Q: What is the target?

A: It is a DUF4189 domain-containing protein from Oxalicibacterium faecigallinarum, possibly just one domain of it. The site is a mostly helical surface mixing hydrophobic side chains with arginines.

Q: The target sequence is: MTPAHRIALSLAFITPPAFAGNYATCILDKAPGTPYNAAANAVHQYCIAQYPDGYSAVVHGSGGSWLSASYKSGAECIQKKTVDTPSQRAVIMIGVACRRLYDGQSQ
The starting binder, a nanobody, is: QVQLVESGGGLVQPGGSLRLSCVDSRSIDEDYIMNWYRQAPGKERELVAALVGDEFTYYADSVKGRFTISRDNAKNTVYLQMRDLKPEDTAVYYCNLQNIYSVDDGPWGQGTQVTVSS

The two are predicted to dock like this:
């Protein structure tokens, strides 16, 4: 008599990721409109849970994914994504994400 | 052991300029945000400017076009150049270094007083 080995689920079957996202694209999806700095922490917590590697998995200038809006530059990305965002911390989070994804600079 | 030392404040007439300095004993890298905050008597501390690596700058609406944040990597020093100063810019100014993932404020140093009055 063996209790069901409630195992791990897993794997075998993948869905195409929506997914071709990363921490930066998650920030650009969730941070716009954030009303207060305390709520910006919740955006971070959500995105880091989804993408635990954070910015170490984000290549400068990669543009995120084909599912994300495409911008010509970090500056354009910032201009479009910071609209109506009262949290200054969220604006900074968007700025970092935009620069990392859409500006080809690096170390 | 991280100690941030602000300097460069003073008394200035409206329309004048000051440059604040913030010296950090450690190297600063792209995973850190260097901030300038200010606090006027009886008001909450507010973010004035931020610099992330060499790439991104942020300015509060009240200072856009008048203040410039910059860094000298050789000196581990961050500057806030303030131009066209107004009486409402009177405050104690603080610099602060945050990890790019952090949402915590502080810790805070003593700051540097900026007073703009005729």
């Amino acid at each position: 008599m063996t209790p069901a080995h409630r195992i791990a689920l897993s794997l075998a079957f993948i869905t195409p990721p929506a997914f071709a996202g990363n921490y930066a694209t998650c920030i650009l999806d969730k941070a716009p409109g954030t009303p207060y700095n305390a709520a910006a922490n919740a955006v971070h917590q959500y995105c880091i849970a989804q993408y635990p590697d954070g910015y170490s998995a984000v290549v400068h200038g990669s543009g995120g994914s084909w599912l994300s809006a495409s911008y010509k530059s970090g500056a354009e990305c910032i201009q479009k994504k910071t609209v109506d965002t009262p949290s200054q911390r969220a604006v900074i989070m968007i700025g970092v994400a935009c620069r990392r994804l859409y500006d080809g600079q690096s170390q | 052991q991280v100690q941030l030392v602000e300097s460069g404040g003073g008394l200035v007439q409206p329309g004048g300029s000051l440059r604040l300095s913030c010296v950090d004993s450690r190297s600063i890298d792209e995973d850190y945000i260097m901030n300038w905050y200010r606090q006027a008597p009886g008001k909450e501390r507010e973010l004035v400017a931020a610099l992330v690596g060499d790439e991104f700058t942020y300015y509060a609406d009240s200072v856009k076009g008048r203040f410039t944040i910059s860094r000298d990597n050789a000196k581990n020093t961050v500057y806030l150049q303030m131009r066209d100063l107004k009486p409402e810019d009177t405050a104690v100014y603080y610099c602060n270094l945050q990890n790019i993932y952090s949402v915590d404020d502080g810790p805070w140093g003593q700051g540097t007083q900026v007073t703009v009055s005729s």
With both numbered sequentially, what can we learn by mutating the binder?

A: Each trial is compared with the baseline, the best design so far. All structures and effects on binding are computed estimates, untested by experiment.

Q: What does V52P do in CDR2?

A: Predicted binding is much weaker. Valine rests against target V96, and proline touches both V96 and I92. However, binder F56 loses target I92, and binder E30 loses its bonds to target R100. Proline's constrained backbone may unsettle the loop.

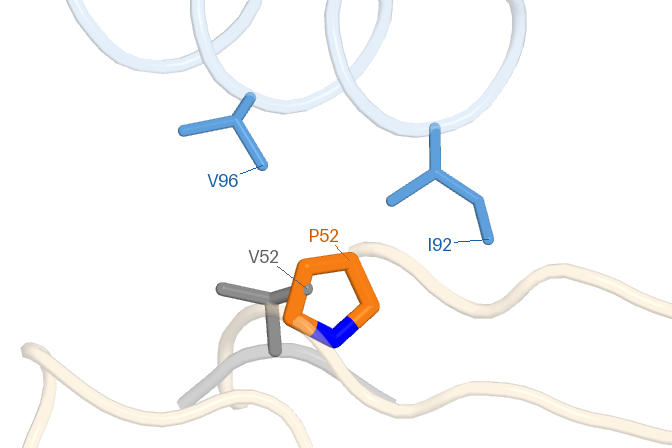
V52P beside target I92 and V96, with the old side chain gray, the new one orange and target residues blue. Dashes in these pictures mark polar contacts in a single prediction; a bond that most other predictions lack is treated as absent in the text.

Q: How about Y101F with V103I in CDR3?

A: The pair is far less likely to bind, by the model, and has no reliable placement. Y101 lies against target Y23, H44 and Y55, hydrogen-bonding to Y55's backbone, while V103 meets target N41 and R89. Removing the hydroxyl or enlarging the valine could be responsible.

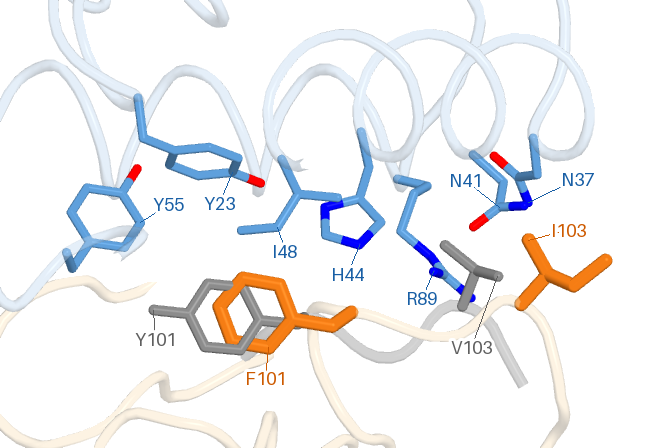
Y101F and V103I with target Y23, N41, H44, Y55 and R89.

Q: And M34H in CDR1?

A: Predicted affinity is higher, so this becomes the baseline. Neither side chain consistently touches the target, and binder E30 loses its salt bridge to target R100. The contacts don't explain the gain.

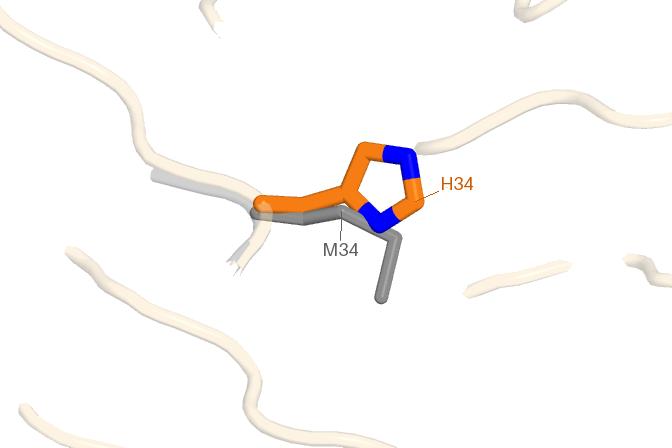
M34H, with no target residue close enough to draw.

Q: What about Y58R in CDR2 with I100V in CDR3?

A: This is a much poorer predicted binder, with no dependable pose. Y58 hydrogen-bonds to target Q88 and covers V91 and I92, a greasy patch that may not suit arginine. Valine also shortens the side chain touching target Y55, so blame can't be assigned.

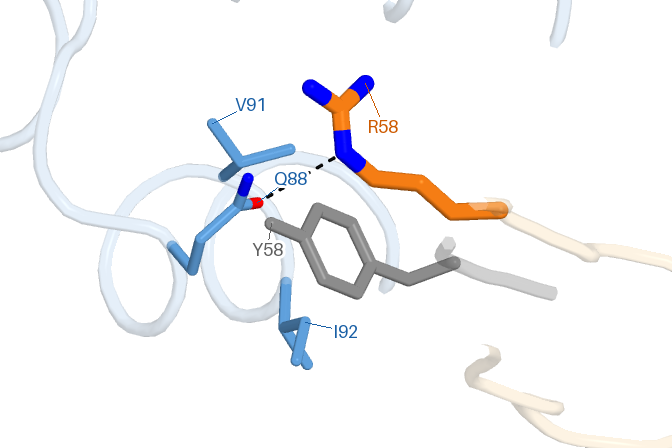
Y58R near target Q88, V91 and I92.

Q: Suppose Y58S is paired with Q98W in CDR3?

A: Predicted affinity is far lower. Serine only grazes target Q88, V91 and I92, which tyrosine covered. Tryptophan settles against target R89 and I92, where glutamine just brushed R89, and binder I100 gains target V96. Meanwhile, binder E30 and D31 lose target R100. Losing the ring at 58 is a plausible cause, though not isolated.

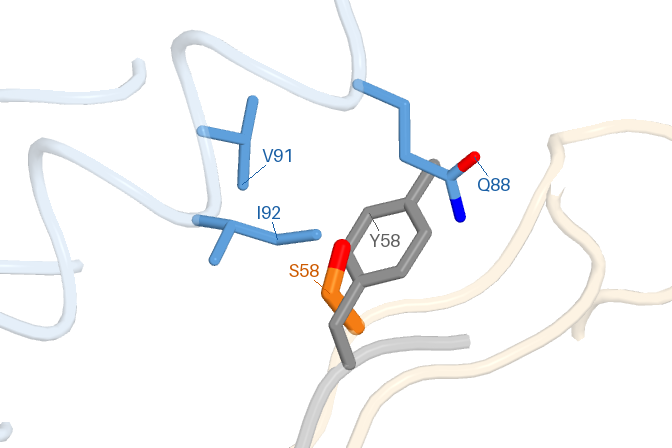
Y58S near target Q88, V91 and I92.

Q: What happens with E30D in CDR1?

A: Predicted binding is weaker. In the baseline, glutamate hydrogen-bonds to target H60, lies against R100 and makes a backbone hydrogen bond with it. Aspartate keeps only the backbone bond, probably because it is a carbon shorter.

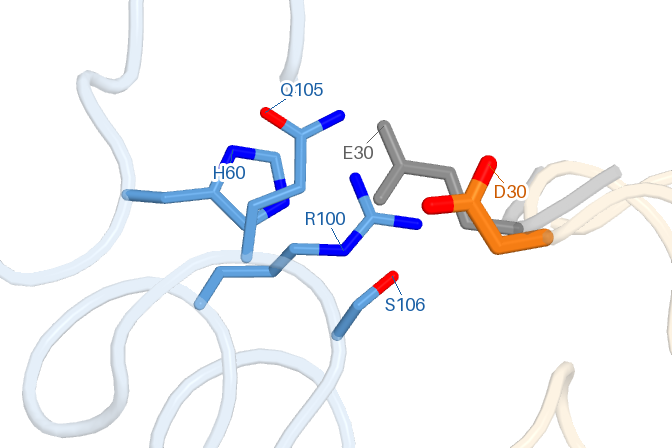
E30D with target H60 and R100.

Q: How does G53T in CDR2 fare with I100T in CDR3?

A: By the model, the design is much less likely to bind, and its position is uncertain. G53 has no lasting target contact, but threonine may restrict the loop there. At 100, a smaller, polar residue replaces the isoleucine touching target Y55. Either could matter.

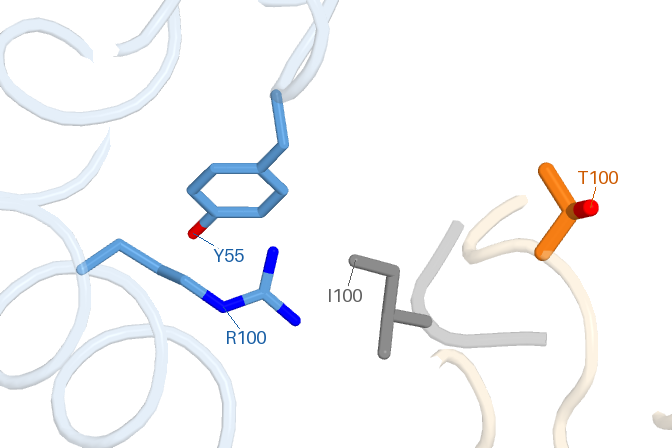
I100T, with the variant overlaid on the earlier pose, near target Y55 and R100.

Q: And E30D together with N99H in CDR3?

A: The result is a better predicted binder, and both mutations join the baseline. D30 again keeps only the backbone bond to target R100, and binder Y101 loses target G54. Since E30D alone hurt, N99H appears to supply the benefit. The contacts don't show how, as neither N99 nor H99 steadily touches the target.

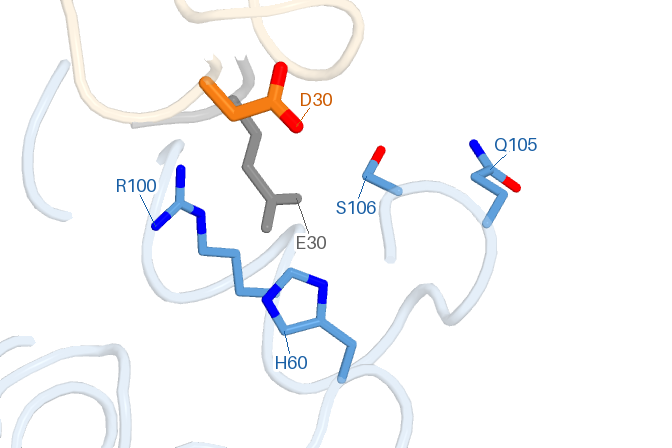
E30D near target H60 and R100.

Q: What do E55Y and F56I do in CDR2?

A: They leave predicted binding far weaker, without a trustworthy pose. Binder E55 forms a salt bridge with target R100, and F56 spreads across target I78, I92, G95 and R99. Both a complementary charge and a broad ring disappear, and their effects can't be separated.

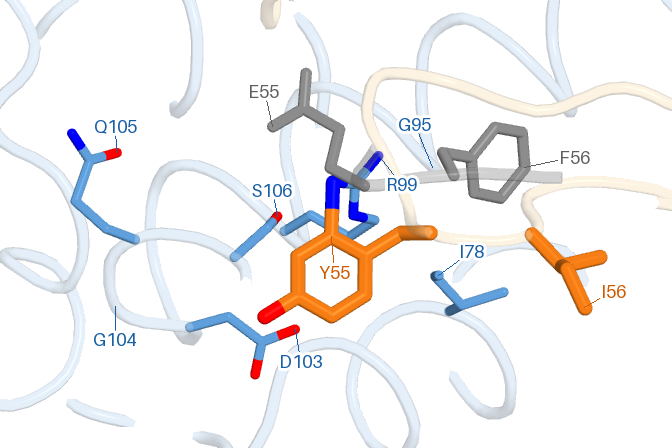
E55Y and F56I with target I78, G95 and R99.

Q: What about I28V in CDR1 with I100L in CDR3?

A: Predicted affinity is higher, and both are carried forward. Position 28 has no steady target contact either way. Where isoleucine touched only target Y55, leucine also reaches V96 and makes a backbone hydrogen bond with R89, although binder L47 loses its backbone bond to target Q88. Leucine's different branching may fit better, but I28V could contribute.

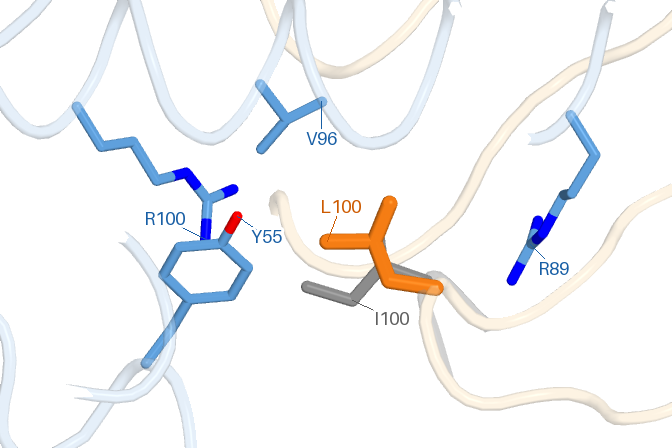
I100L with target Y55, R89 and V96.

Q: How about A50P in CDR2 with L100G?

A: That makes a far poorer predicted binder, which the model can't place with confidence. Glycine removes the side chain lying against target Y55 and V96. A50 only skims target I92, but proline could distort the backbone there, so both are suspects.

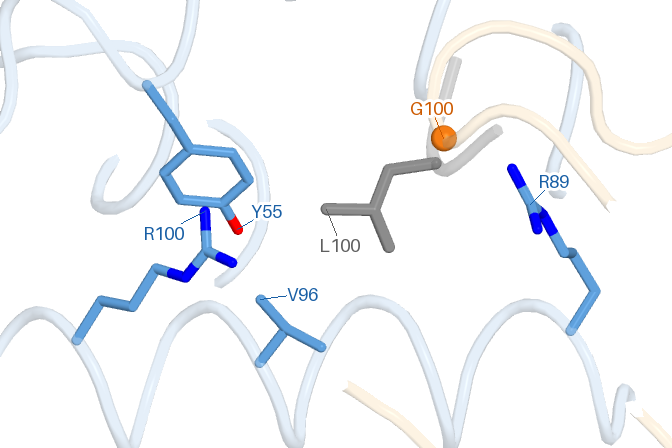
L100G, with the variant overlaid on the earlier pose, near target Y55, R89 and V96.

Q: And D31L in CDR1 with F56G?

A: Predicted affinity is much lower. Position 31 trades a salt bridge with target R100 for contact with target Y55. Glycine gives up the ring's packing on target I78, I92, G95, V96 and R99, making just a backbone hydrogen bond with R99. Binder D30 and E55 also lose contacts, and E55 ends up near the like charge of target D103.

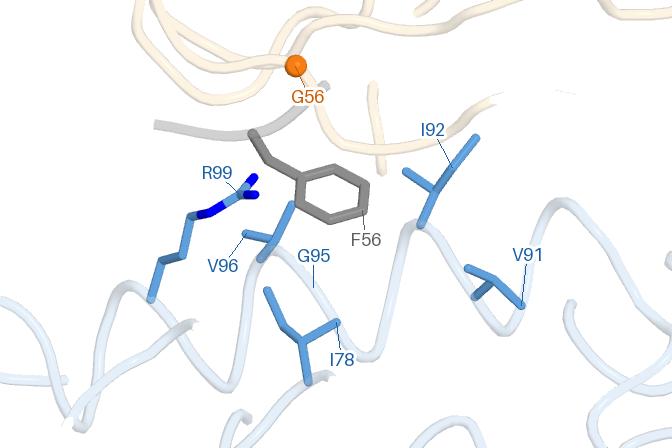
F56G with target I78, I92, G95, V96 and R99.

Q: What does F56L do alone?

A: The design is far less likely to bind, by the model, and no convincing pose emerges. Leucine is hydrophobic too, so the target surface from I78 to R99 seems to need the breadth of a flat ring.

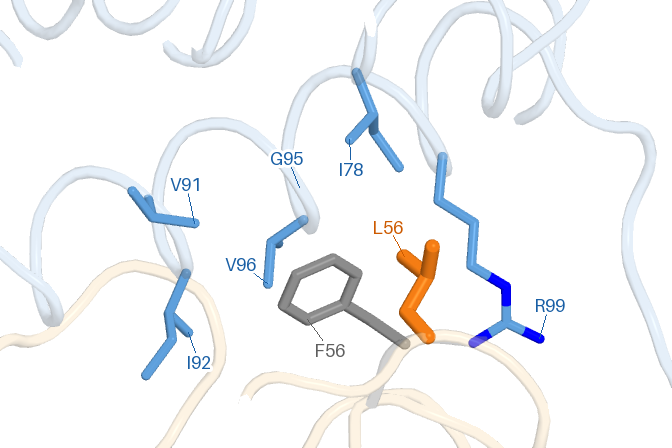
F56L with target I78, I92, G95, V96 and R99.

Q: And D31L alone?

A: Predicted binding is about the same, and the baseline stays. Leucine again swaps the salt bridge to target R100 for contact with target Y55. Binder D30 exchanges its backbone bond to R100 for a salt bridge, perhaps compensating. This points to F56G as the main problem in the earlier pair.

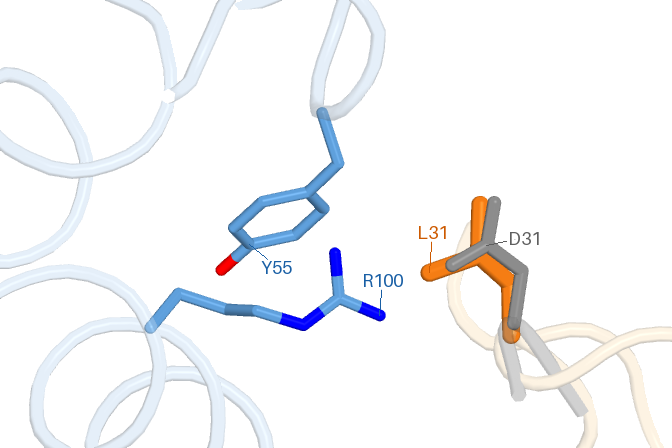
D31L with target Y55 and R100.

Q: What about I33V in CDR1 with F56Y?

A: This is a poorer predicted binder. Valine loses isoleucine's faint contact with target R89 and I92. Tyrosine keeps most of phenylalanine's contacts but misses target V96, while binder L47 regains its backbone bond to target Q88. The hydroxyl may shift the ring, though I33V could also be responsible.

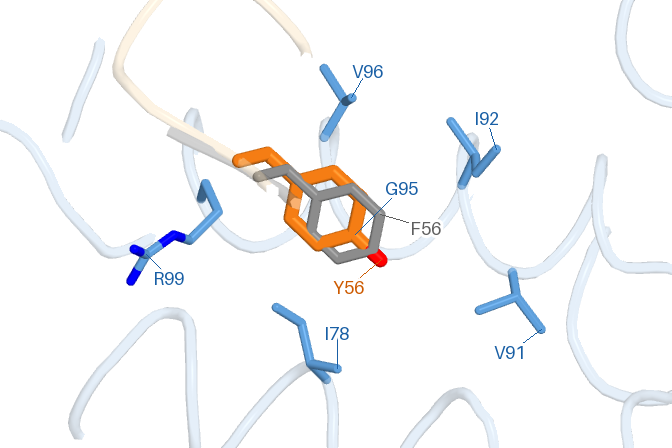
F56Y with target I78, I92, G95, V96 and R99.

Q: How do D31G and E55D fare together?

A: Predicted binding is much weaker. Both salt bridges to target R100 vanish, as does binder D30's backbone bond to it. Glycine makes no steady contact, and D55 keeps only the backbone bond to target R99. Aspartate has the charge but apparently lacks the reach.

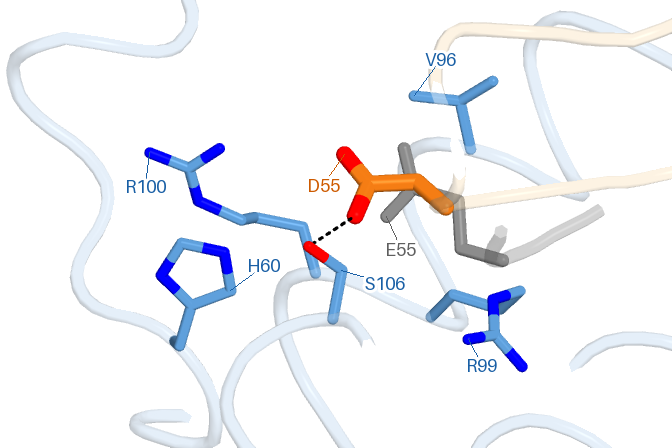
E55D near target R99 and R100.

Q: And E55S?

A: Predicted affinity is far lower. Serine hydrogen-bonds to target R99 but loses glutamate's packing and salt bridge with R100. Binder D30 also loses its bond to R100, and binder Y101 loses target I48. A long acidic side chain seems important here, consistent with the tyrosine and aspartate variants.

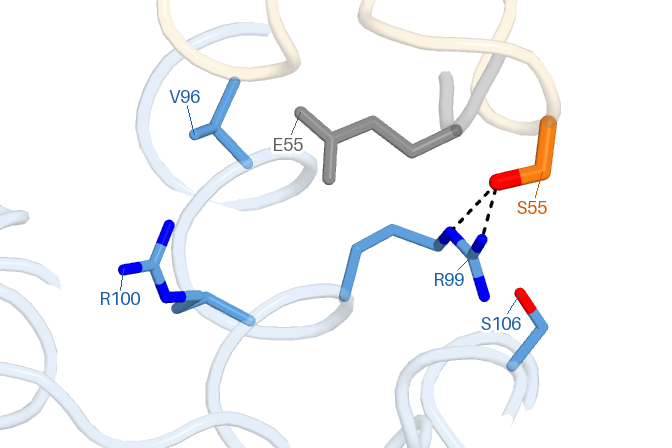
E55S near target R99 and R100.

Q: Which design is best overall?

A: The one carrying I28V, E30D, M34H, N99H and I100L. Its predicted binding is much stronger than the starting design's, and its interface is modeled with confidence.

Its sequence is: QVQLVESGGGLVQPGGSLRLSCVDSRSVDDDYIHNWYRQAPGKERELVAALVGDEFTYYADSVKGRFTISRDNAKNTVYLQMRDLKPEDTAVYYCNLQHLYSVDDGPWGQGTQVTVSS

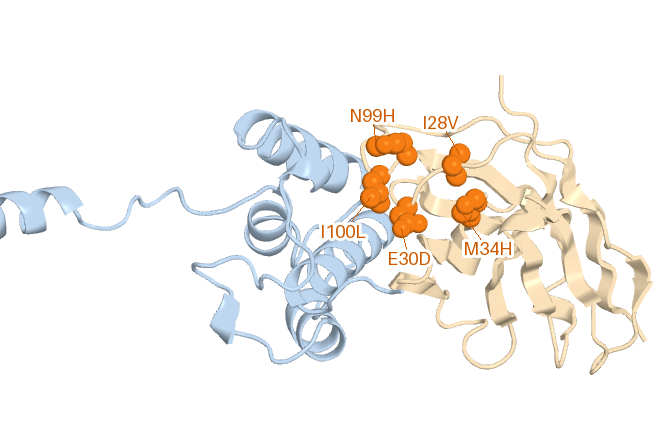
The final complex, with the target pale blue, the binder pale orange and side chains that differ from the start as orange spheres.

Q: So what does this target want from a binder?

A: The predictions favor phenylalanine at binder 56, spanning target I78, I92, G95, V96 and R99, and glutamate at 55, reaching target R100. They also favor valine at 52 against target V96.

With less certainty, since these positions changed only in pairs, they favor tyrosine at 58 over target Q88, V91 and I92, leucine at 100 against target Y55 and V96, and tyrosine at 101 among target Y23, H44, I48 and Y55. Histidines at binder 34 and 99 appear to help without steady target contact, and 31 accepts aspartate or leucine.

The predictions argue against proline at 52, a short or uncharged residue at 55, and a nonaromatic one at 56. More tentatively, they argue against replacing either tyrosine or shrinking the side chain at 100.